The target is an importin N-terminal domain-containing protein from Digenea.

Target sequence: MDATAESVASAFAVVLGQEQGDRRLAEQRLTALEVLDSYPIVLANLTTDEQVAVGIRQLAAITLKQYVYNHWSETECPNFKPPQPSDEKPTTEL

Starting nanobody, numbered sequentially along the chain: EVQLVESGGGLVQAGGSLRLSCVASGIDLEDNLMAWYRQPPGNERDWVATILLEGLYYADSVKGRFTVSRDNAKNTLYLQMNSLEPEDTATYYCWDRFNDIWGQGTLVTVSS

Folding the sequences together gives this model.
């Protein structure tokens, strides 16, 4: 498991309550990792790694789903970041 | 707008039971990480329990006494609290991780 995957899995373990730690700090680490080009690939690899605890795999899968949804408009229009009337799901609230 | 509304808190004697509810609007609870936290008077907010899909996770202090569940038809998260102790006295909050939204809280007071 590479260093990025290890960092994501460790932060996920804290978020799930499987390891003790500062949950706010774990979420801040995940936010910083989210900007890496490798982040969605790391989430996909964690999701499919049978040696990774099921809770972490499940969180990786759902996080990847949310990542794809949140970046849908950025993928279509990389230079465009307005409120999206064509978004299939709001990014923050209804 | 995403909203979470907790209810079911109250005064209960030690050894008693309560069931808290968290009704969600504006989101689908099924594909989300939801959690219960509690804030004892004068203290920081502590993690209590998490539900993710079929996965259930509990703080050591509540294992065997508390059960989290979800009713997707009612879009409601529940916390069943049994064998309550005075140390369980706190304001209980539900949390939606992906929207980072908290409810207003519901107070549970456990008297000895």
């Amino acid at each position: 498991m590479d260093a990025t995957a290890e960092s994501v899995a460790s932060a996920f373990a804290v978020v799930l309550g499987q390891e003790q730690g500062d949950r706010r700090l774990a979420e801040q680490r995940l936010t910083a990792l989210e900007v890496l080009d490798s982040y969605p690939i790391v989430l996909a690899n964690l999701t499919t790694d049978e040696q990774v605890a099921v809770g972490i795999r499940q969180l990786a899968a759902i996080t990847l789903k949310q990542y794809v949804y949140n970046h849908w408009s950025e993928t279509e229009c990389p230079n465009f970041k307005p409120p999206q009337p064509s978004d299939e799901k709001p990014t923050t609230e209804l | 707008e995403v909203q979470l509304v907790e209810s079911g808190g109250g005064l209960v004697q030690a050894g008693g039971s309560l069931r808290l509810s968290c009704v969600a609007s504006g989101i689908d609870l099924e594909d989300n990480l939801m959690a219960w936290y509690r804030q004892p008077p004068g203290n920081e907010r502590d993690w209590v329990a998490t539900i993710l899909l079929e996965g259930l996770y509990y703080a050591d202090s509540v294992k065997g006494r508390f059960t989290v569940s979800r009713d997707n038809a009612k879009n409601t998260l529940y916390l069943q609290m049994n064998s309550l102790e005075p140390e369980d006295t706190a304001t209980y909050y539900c949390w939606d991780r992906f929207n980072d939204i908290w409810g207003q809280g519901t107070l549970v007071t456990v008297s000895s």

All structures and outcomes here are computed, and none has been measured by experiment.

## Design 1

How would predicted binding shift if the binder took on T to A at position 50 and Y to W at position 57?

Result: It would likely weaken greatly. In the starting design, our first template, both residues sit in CDR2. Y57 rests against the target's L16 and Q18, while T50 only grazes its V15, L16 and R23. The variant cannot be placed reliably on the target. Tryptophan may be too bulky, or the threonine may be missed.

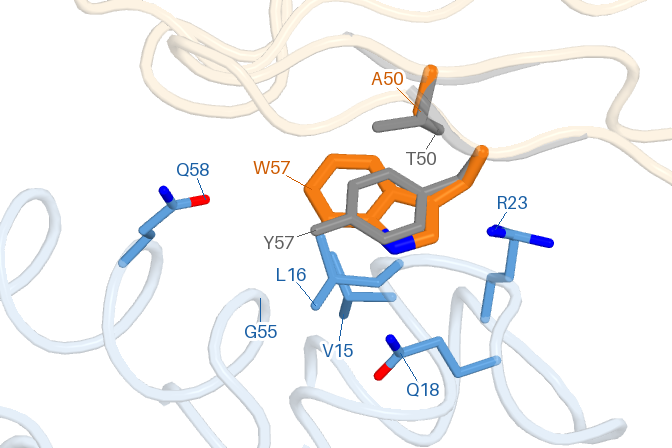
Y to W at 57 and T to A at 50, overlaid on the template's pose near target L16, Q18 and R23, with old side chains gray, new ones orange and target residues blue. These views use one predicted model apiece and draw its polar contacts as dashes; the text goes by what most predictions agree on, which may be fewer bonds.

## Design 2

How do Y to R at position 57 and R to F at position 97 change the computed affinity?

Result: They probably lower it sharply. The template's R97, in CDR3, lies against target V15 and forms a salt bridge with target E27. Phenylalanine cannot pair with that charge, and position 57 loses its aromatic ring at the same time. No dependable pose emerges, and either change could be responsible.

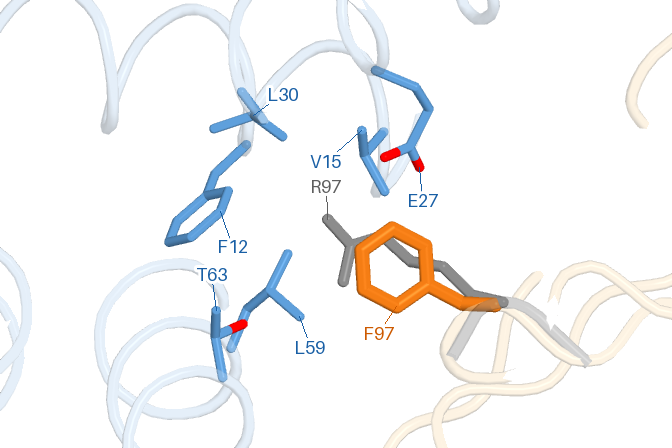
R to F at 97, overlaid on the template's pose near target V15 and E27.

## Design 3

Is the variant with Y to L at position 57 and N to S at position 99 predicted to bind more tightly, and so worth synthesizing?

Result: No, it is expected to bind far worse. Its placement on the target is uncertain. Binder N99, in CDR3, has no consistent contact to lose, so suspicion falls on position 57. Leucine is hydrophobic, but may lack the reach and flat face that tyrosine offers target L16 and Q18.

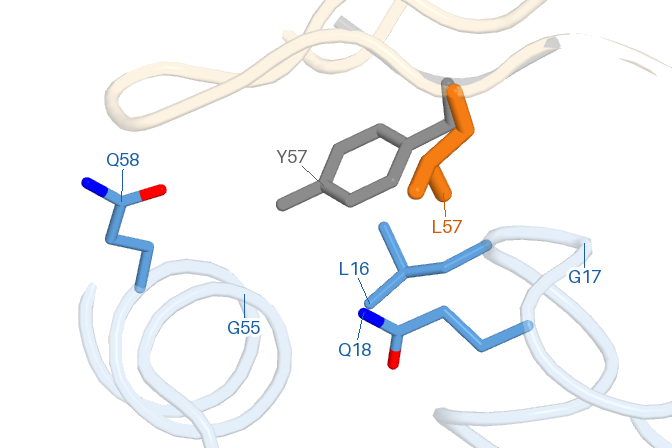
Y to L at 57, overlaid on the template's pose near target L16, G17 and Q18.

## Design 4

Is the variant with D to I at position 31 and L to D at position 53 better than, worse than or the same as the template?

Result: Much worse, by prediction. The template's D31, in CDR1, pairs with target K65, and its L53, in CDR2, leans on target Q58 and I62. The mutations remove one charge from its partner and put another beside a hydrophobic side chain. Either could explain why no convincing complex is found.

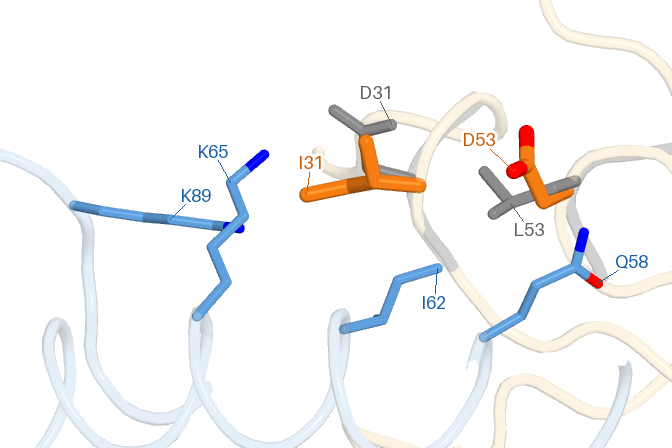
D to I at 31 and L to D at 53, overlaid on the template's pose near target Q58, I62 and K65.

## Design 5

Do D to E at position 31 and D to N at position 100 make this a better binder?

Result: Yes, they are predicted to. Binder E31 keeps the salt bridge to target K65 with a side chain one carbon longer, and the pose shifts. In CDR3, D100 has no lasting contact, while N100 just brushes target T91. Extra reach at 31 or the loss of a negative charge at 100 may help. Both mutations enter the template.

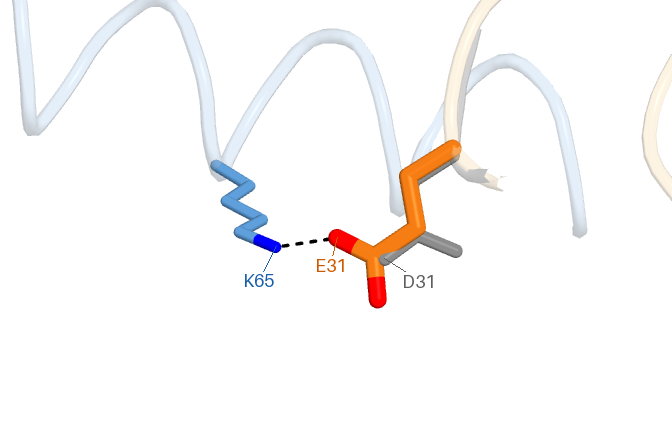
D to E at 31 beside target K65, with the old binder overlaid on the new pose.

## Design 6

Would ordering L to R at position 53 and R to Q at position 97 give me a better binder than I have now?

Result: No, it is expected to be much worse. Glutamine at 97 is polar but has no charge to offer target E27. Arginine at 53 brings a charge to where leucine meets target Q58 and I62. Without a trustworthy pose, the new contacts are unknown.

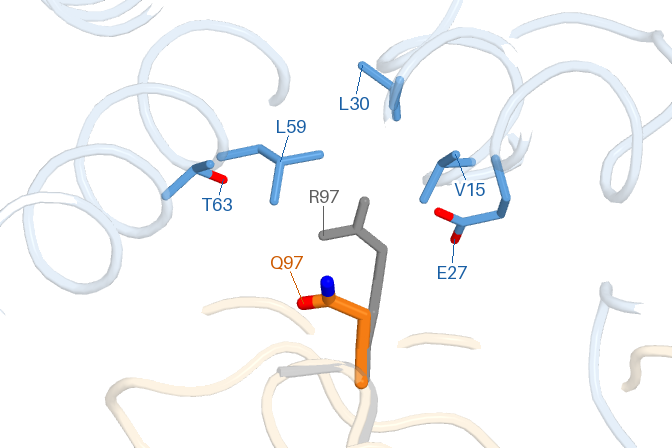
R to Q at 97, overlaid on the template's pose near target V15 and E27.

## Design 7

What would happen to modelled binding with L to Y at position 33 and R to G at position 97?

Result: It would likely become far weaker. The variant finds no well-defined position on the target. Glycine removes the side chain that meets target V15 and E27, and may loosen CDR3. In CDR1, tyrosine may also crowd the spot where L33 sits against target L59.

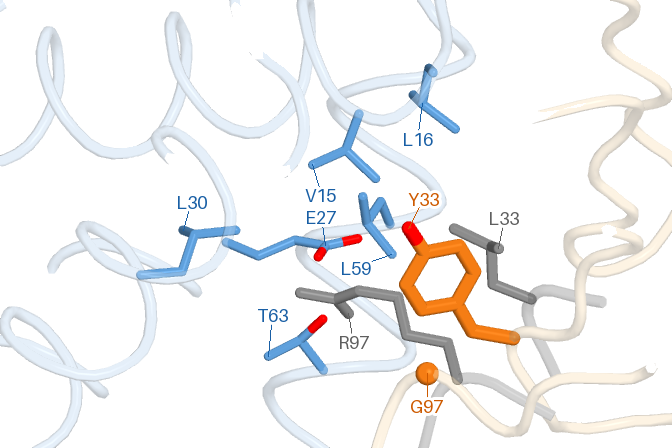
R to G at 97 and L to Y at 33, with target V15, E27 and L59.

## Design 8

What do E to D at position 31 and R to Y at position 97 do to predicted affinity?

Result: They probably reduce it greatly. Again the docking is unreliable. Aspartate at 31 already pairs with target K65 in the starting design, making tyrosine at 97 the likelier cause. It can donate a hydrogen bond, but cannot replace the salt bridge to target E27.

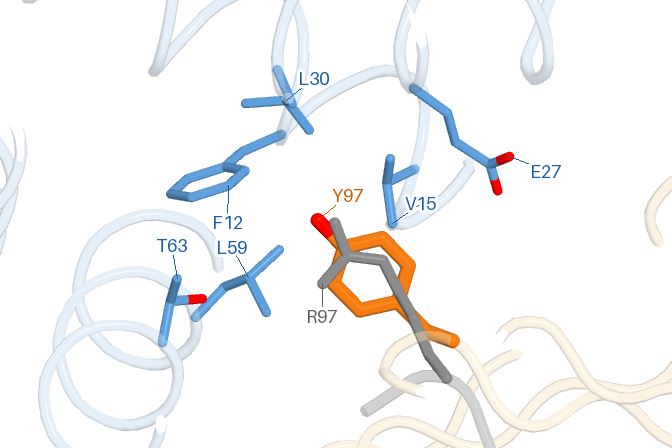
R to Y at 97, with target V15, E27 and L30.

## Design 9

Judging by predicted affinity, is Y to K at position 57 with F to H at position 98 worth making?

Result: No, it is predicted to bind much more weakly. The template's F98, in CDR3, covers I62 and T63 on a target helix. Histidine is smaller and more polar, and lysine at 57 offers target L16 and Q18 a charged chain in place of a ring. No credible pose results, perhaps because both patches lose hydrophobic cover.

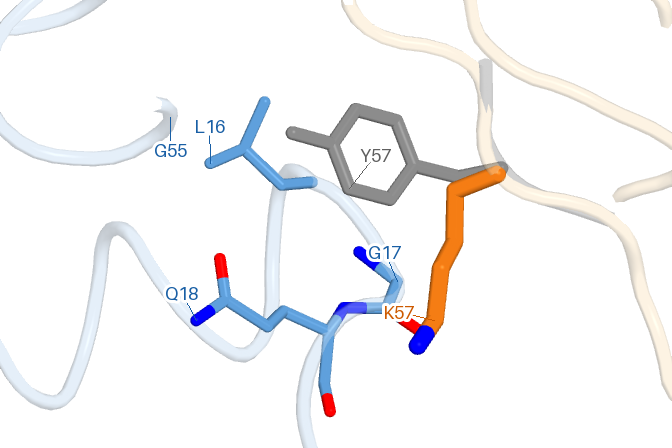
Y to K at 57, overlaid on the template's pose near target L16, G17 and Q18.

## Design 10

How does the variant with T to D at position 50 and F to I at position 98 compare with the template?

Result: It is predicted to be far worse. Its binding mode is unresolved. Aspartate at 50 could bury a charge near target V15 and L16. Isoleucine at 98 stays hydrophobic, but may cover target I62 and T63 less well than a ring does.

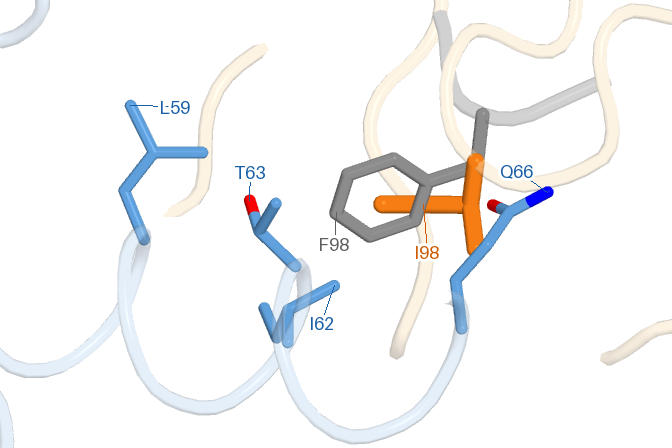
F to I at 98, with target L59, I62 and T63.

## Design 11

Do L to F at position 52 and L to Q at position 53 improve the binder?

Result: Yes, by prediction. In CDR2, F52 meets the same target residues as L52: L16, Q58, L59 and I62. Its larger ring may fill this mostly hydrophobic patch more completely. Binder Q53 keeps target Q58 but gives up I62, and binder F98 loses target T63. Those losses point to F52 as the source of the gain, though it is not tested alone. Both mutations join the template.

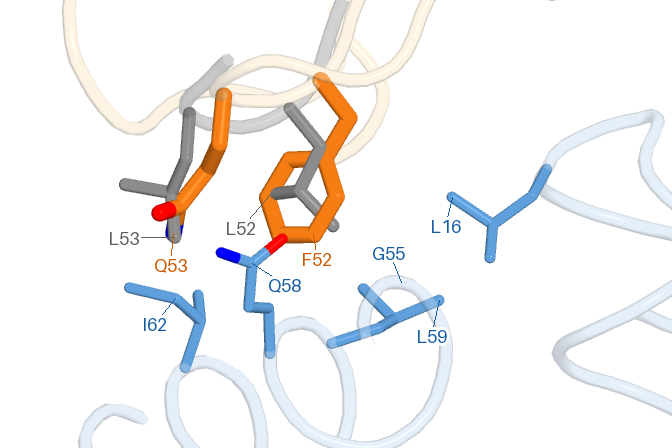
L to F at 52 and L to Q at 53, with target L16, Q58, L59 and I62.

## Design 12

Would I get a better binder by ordering F to Y at position 52 and N to Q at position 100?

Result: No, probably a far worse one. The variant has no reliable pose. Binder N100 makes no persistent contact in this template, so the tyrosine is the stronger suspect. Its hydroxyl may find neither room nor a partner among target L16, L59 and I62.

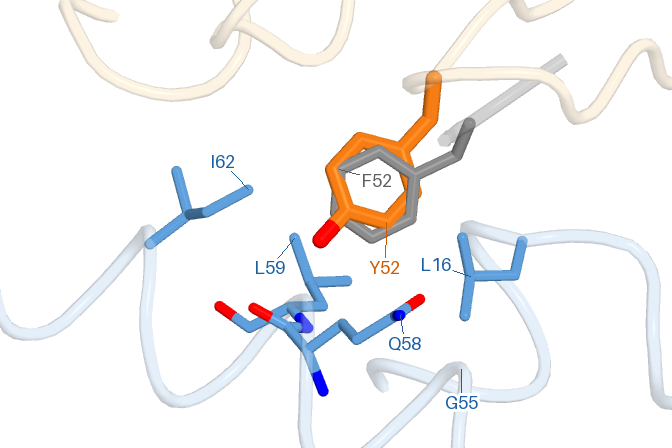
F to Y at 52, with target L16, Q58, L59 and I62.

## Design 13

How would computed binding respond to L to I at position 33 and F to Y at position 52?

Result: It would likely weaken a great deal. Isoleucine at 33 moves the branch point of a side chain that touches target L59, which could matter. However, tyrosine at 52 now appears in a second design that cannot be placed with confidence, strengthening the case against its hydroxyl.

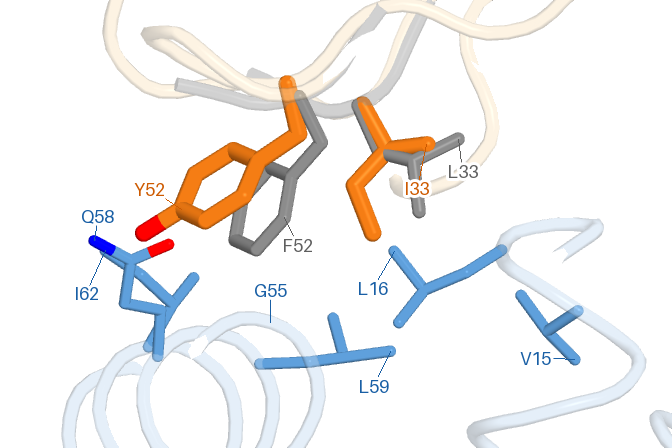
F to Y at 52 and L to I at 33, overlaid on the template's pose near target L16, L59 and I62.

## Design 14

How is modelled affinity affected by N to S at position 32 and Q to L at position 53?

Result: It probably rises. Binder position 32, in CDR1, has no regular target contact before or after. The restored L53 lies against target Q58, just as glutamine does, so the contacts do not explain the gain. Leucine may pack more favorably, or serine may suit the loop's shape. Both mutations pass into the template.

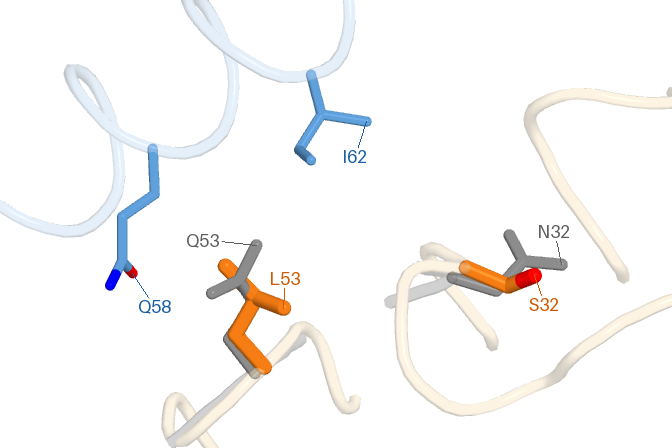
Q to L at 53 and N to S at 32, with target Q58 and I62.

## Design 15

Going by predicted binding strength, should I synthesize E to D at position 31 with L to I at position 53?

Result: No, it is expected to bind worse. In this template, E31 rests on target I62 as well as pairing with K65. The shorter D31 loses the salt bridge and only skims I62, and the pose moves. Binder I53 still meets target Q58. Reach at 31 seems important in this setting, although the branching of isoleucine may contribute.

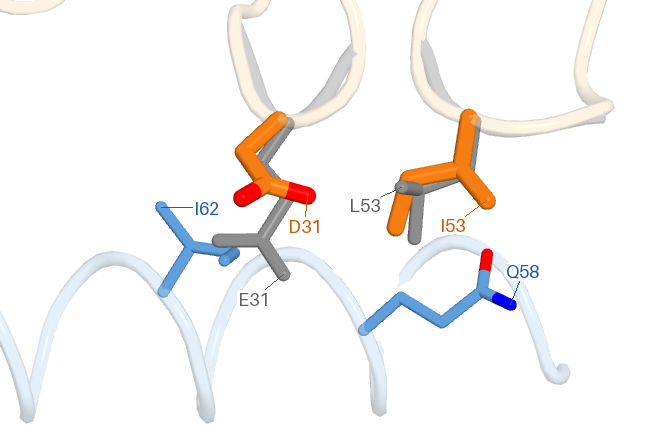
E to D at 31 and L to I at 53 near target Q58 and I62, with the old binder overlaid on the new pose.

## Design 16

Is the variant with L to V at position 53 and R to K at position 97 better, worse or the same?

Result: Far worse, by prediction. Binder K97 still touches target V15 and pairs with E27, and V53 still meets target Q58. Elsewhere, binder E31 loses its contact with target I62, but that hardly explains so large a drop. Lysine may be a poor substitute for arginine's broad, flat charged group, or valine may be too short.

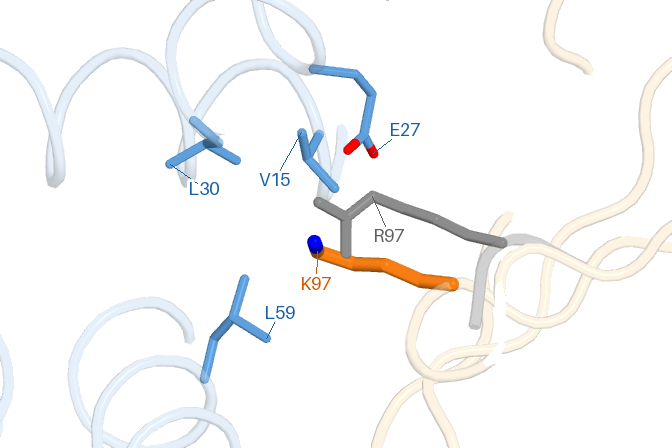
R to K at 97, with target V15, E27, L30 and L59.

## What the target wants

The best binder is design 14, predicted to bind far better than the start and with a confidently modelled interface. It carries D to E at 31, N to S at 32, L to F at 52 and D to N at 100.

Final sequence: EVQLVESGGGLVQAGGSLRLSCVASGIDLEESLMAWYRQPPGNERDWVATIFLEGLYYADSVKGRFTVSRDNAKNTLYLQMNSLEPEDTATYYCWDRFNNIWGQGTLVTVSS

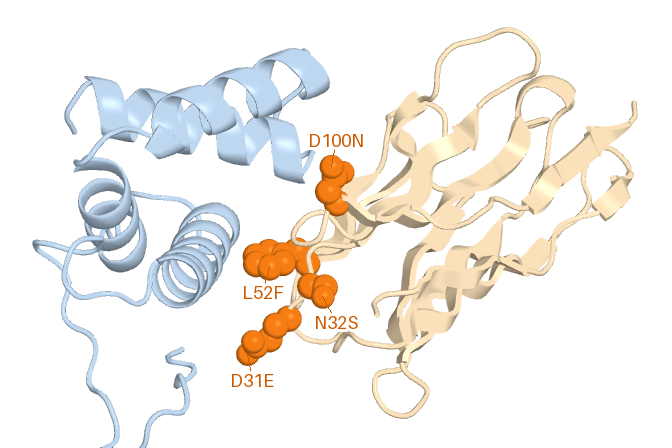
The final complex, with the target pale blue, the binder pale orange and side chains that differ from the start as orange spheres.

The predictions favor a hydrophobic center on the target's helices. Binder F52 covers target L16, Q58, L59 and I62, supported by L33 on L59, F98 on L59 and I62, and T50 on L16. Binder L53 sits against target Q58, where glutamine also appears tolerated, and Y57 spans target L16 and the loop residues G17 and Q18.

Around that center, they favor long charged side chains: glutamate at 31 for target K65 and I62, and arginine at 97 for target E27 and V15. The binder's framework contributes too, though no design varies it. Y37 hydrogen-bonds to target R23, W47 lies against G17 and R23, E44 pairs with R24, and D60 hydrogen-bonds to Q20.

The predictions argue against replacing R97, even with lysine, replacing Y57 or F98, adding a hydroxyl at 52, or putting a charge at 50 or 53. Every design changes two residues at once, so the firmest warnings are those that recur with different partners, at binder positions 97, 57 and 52.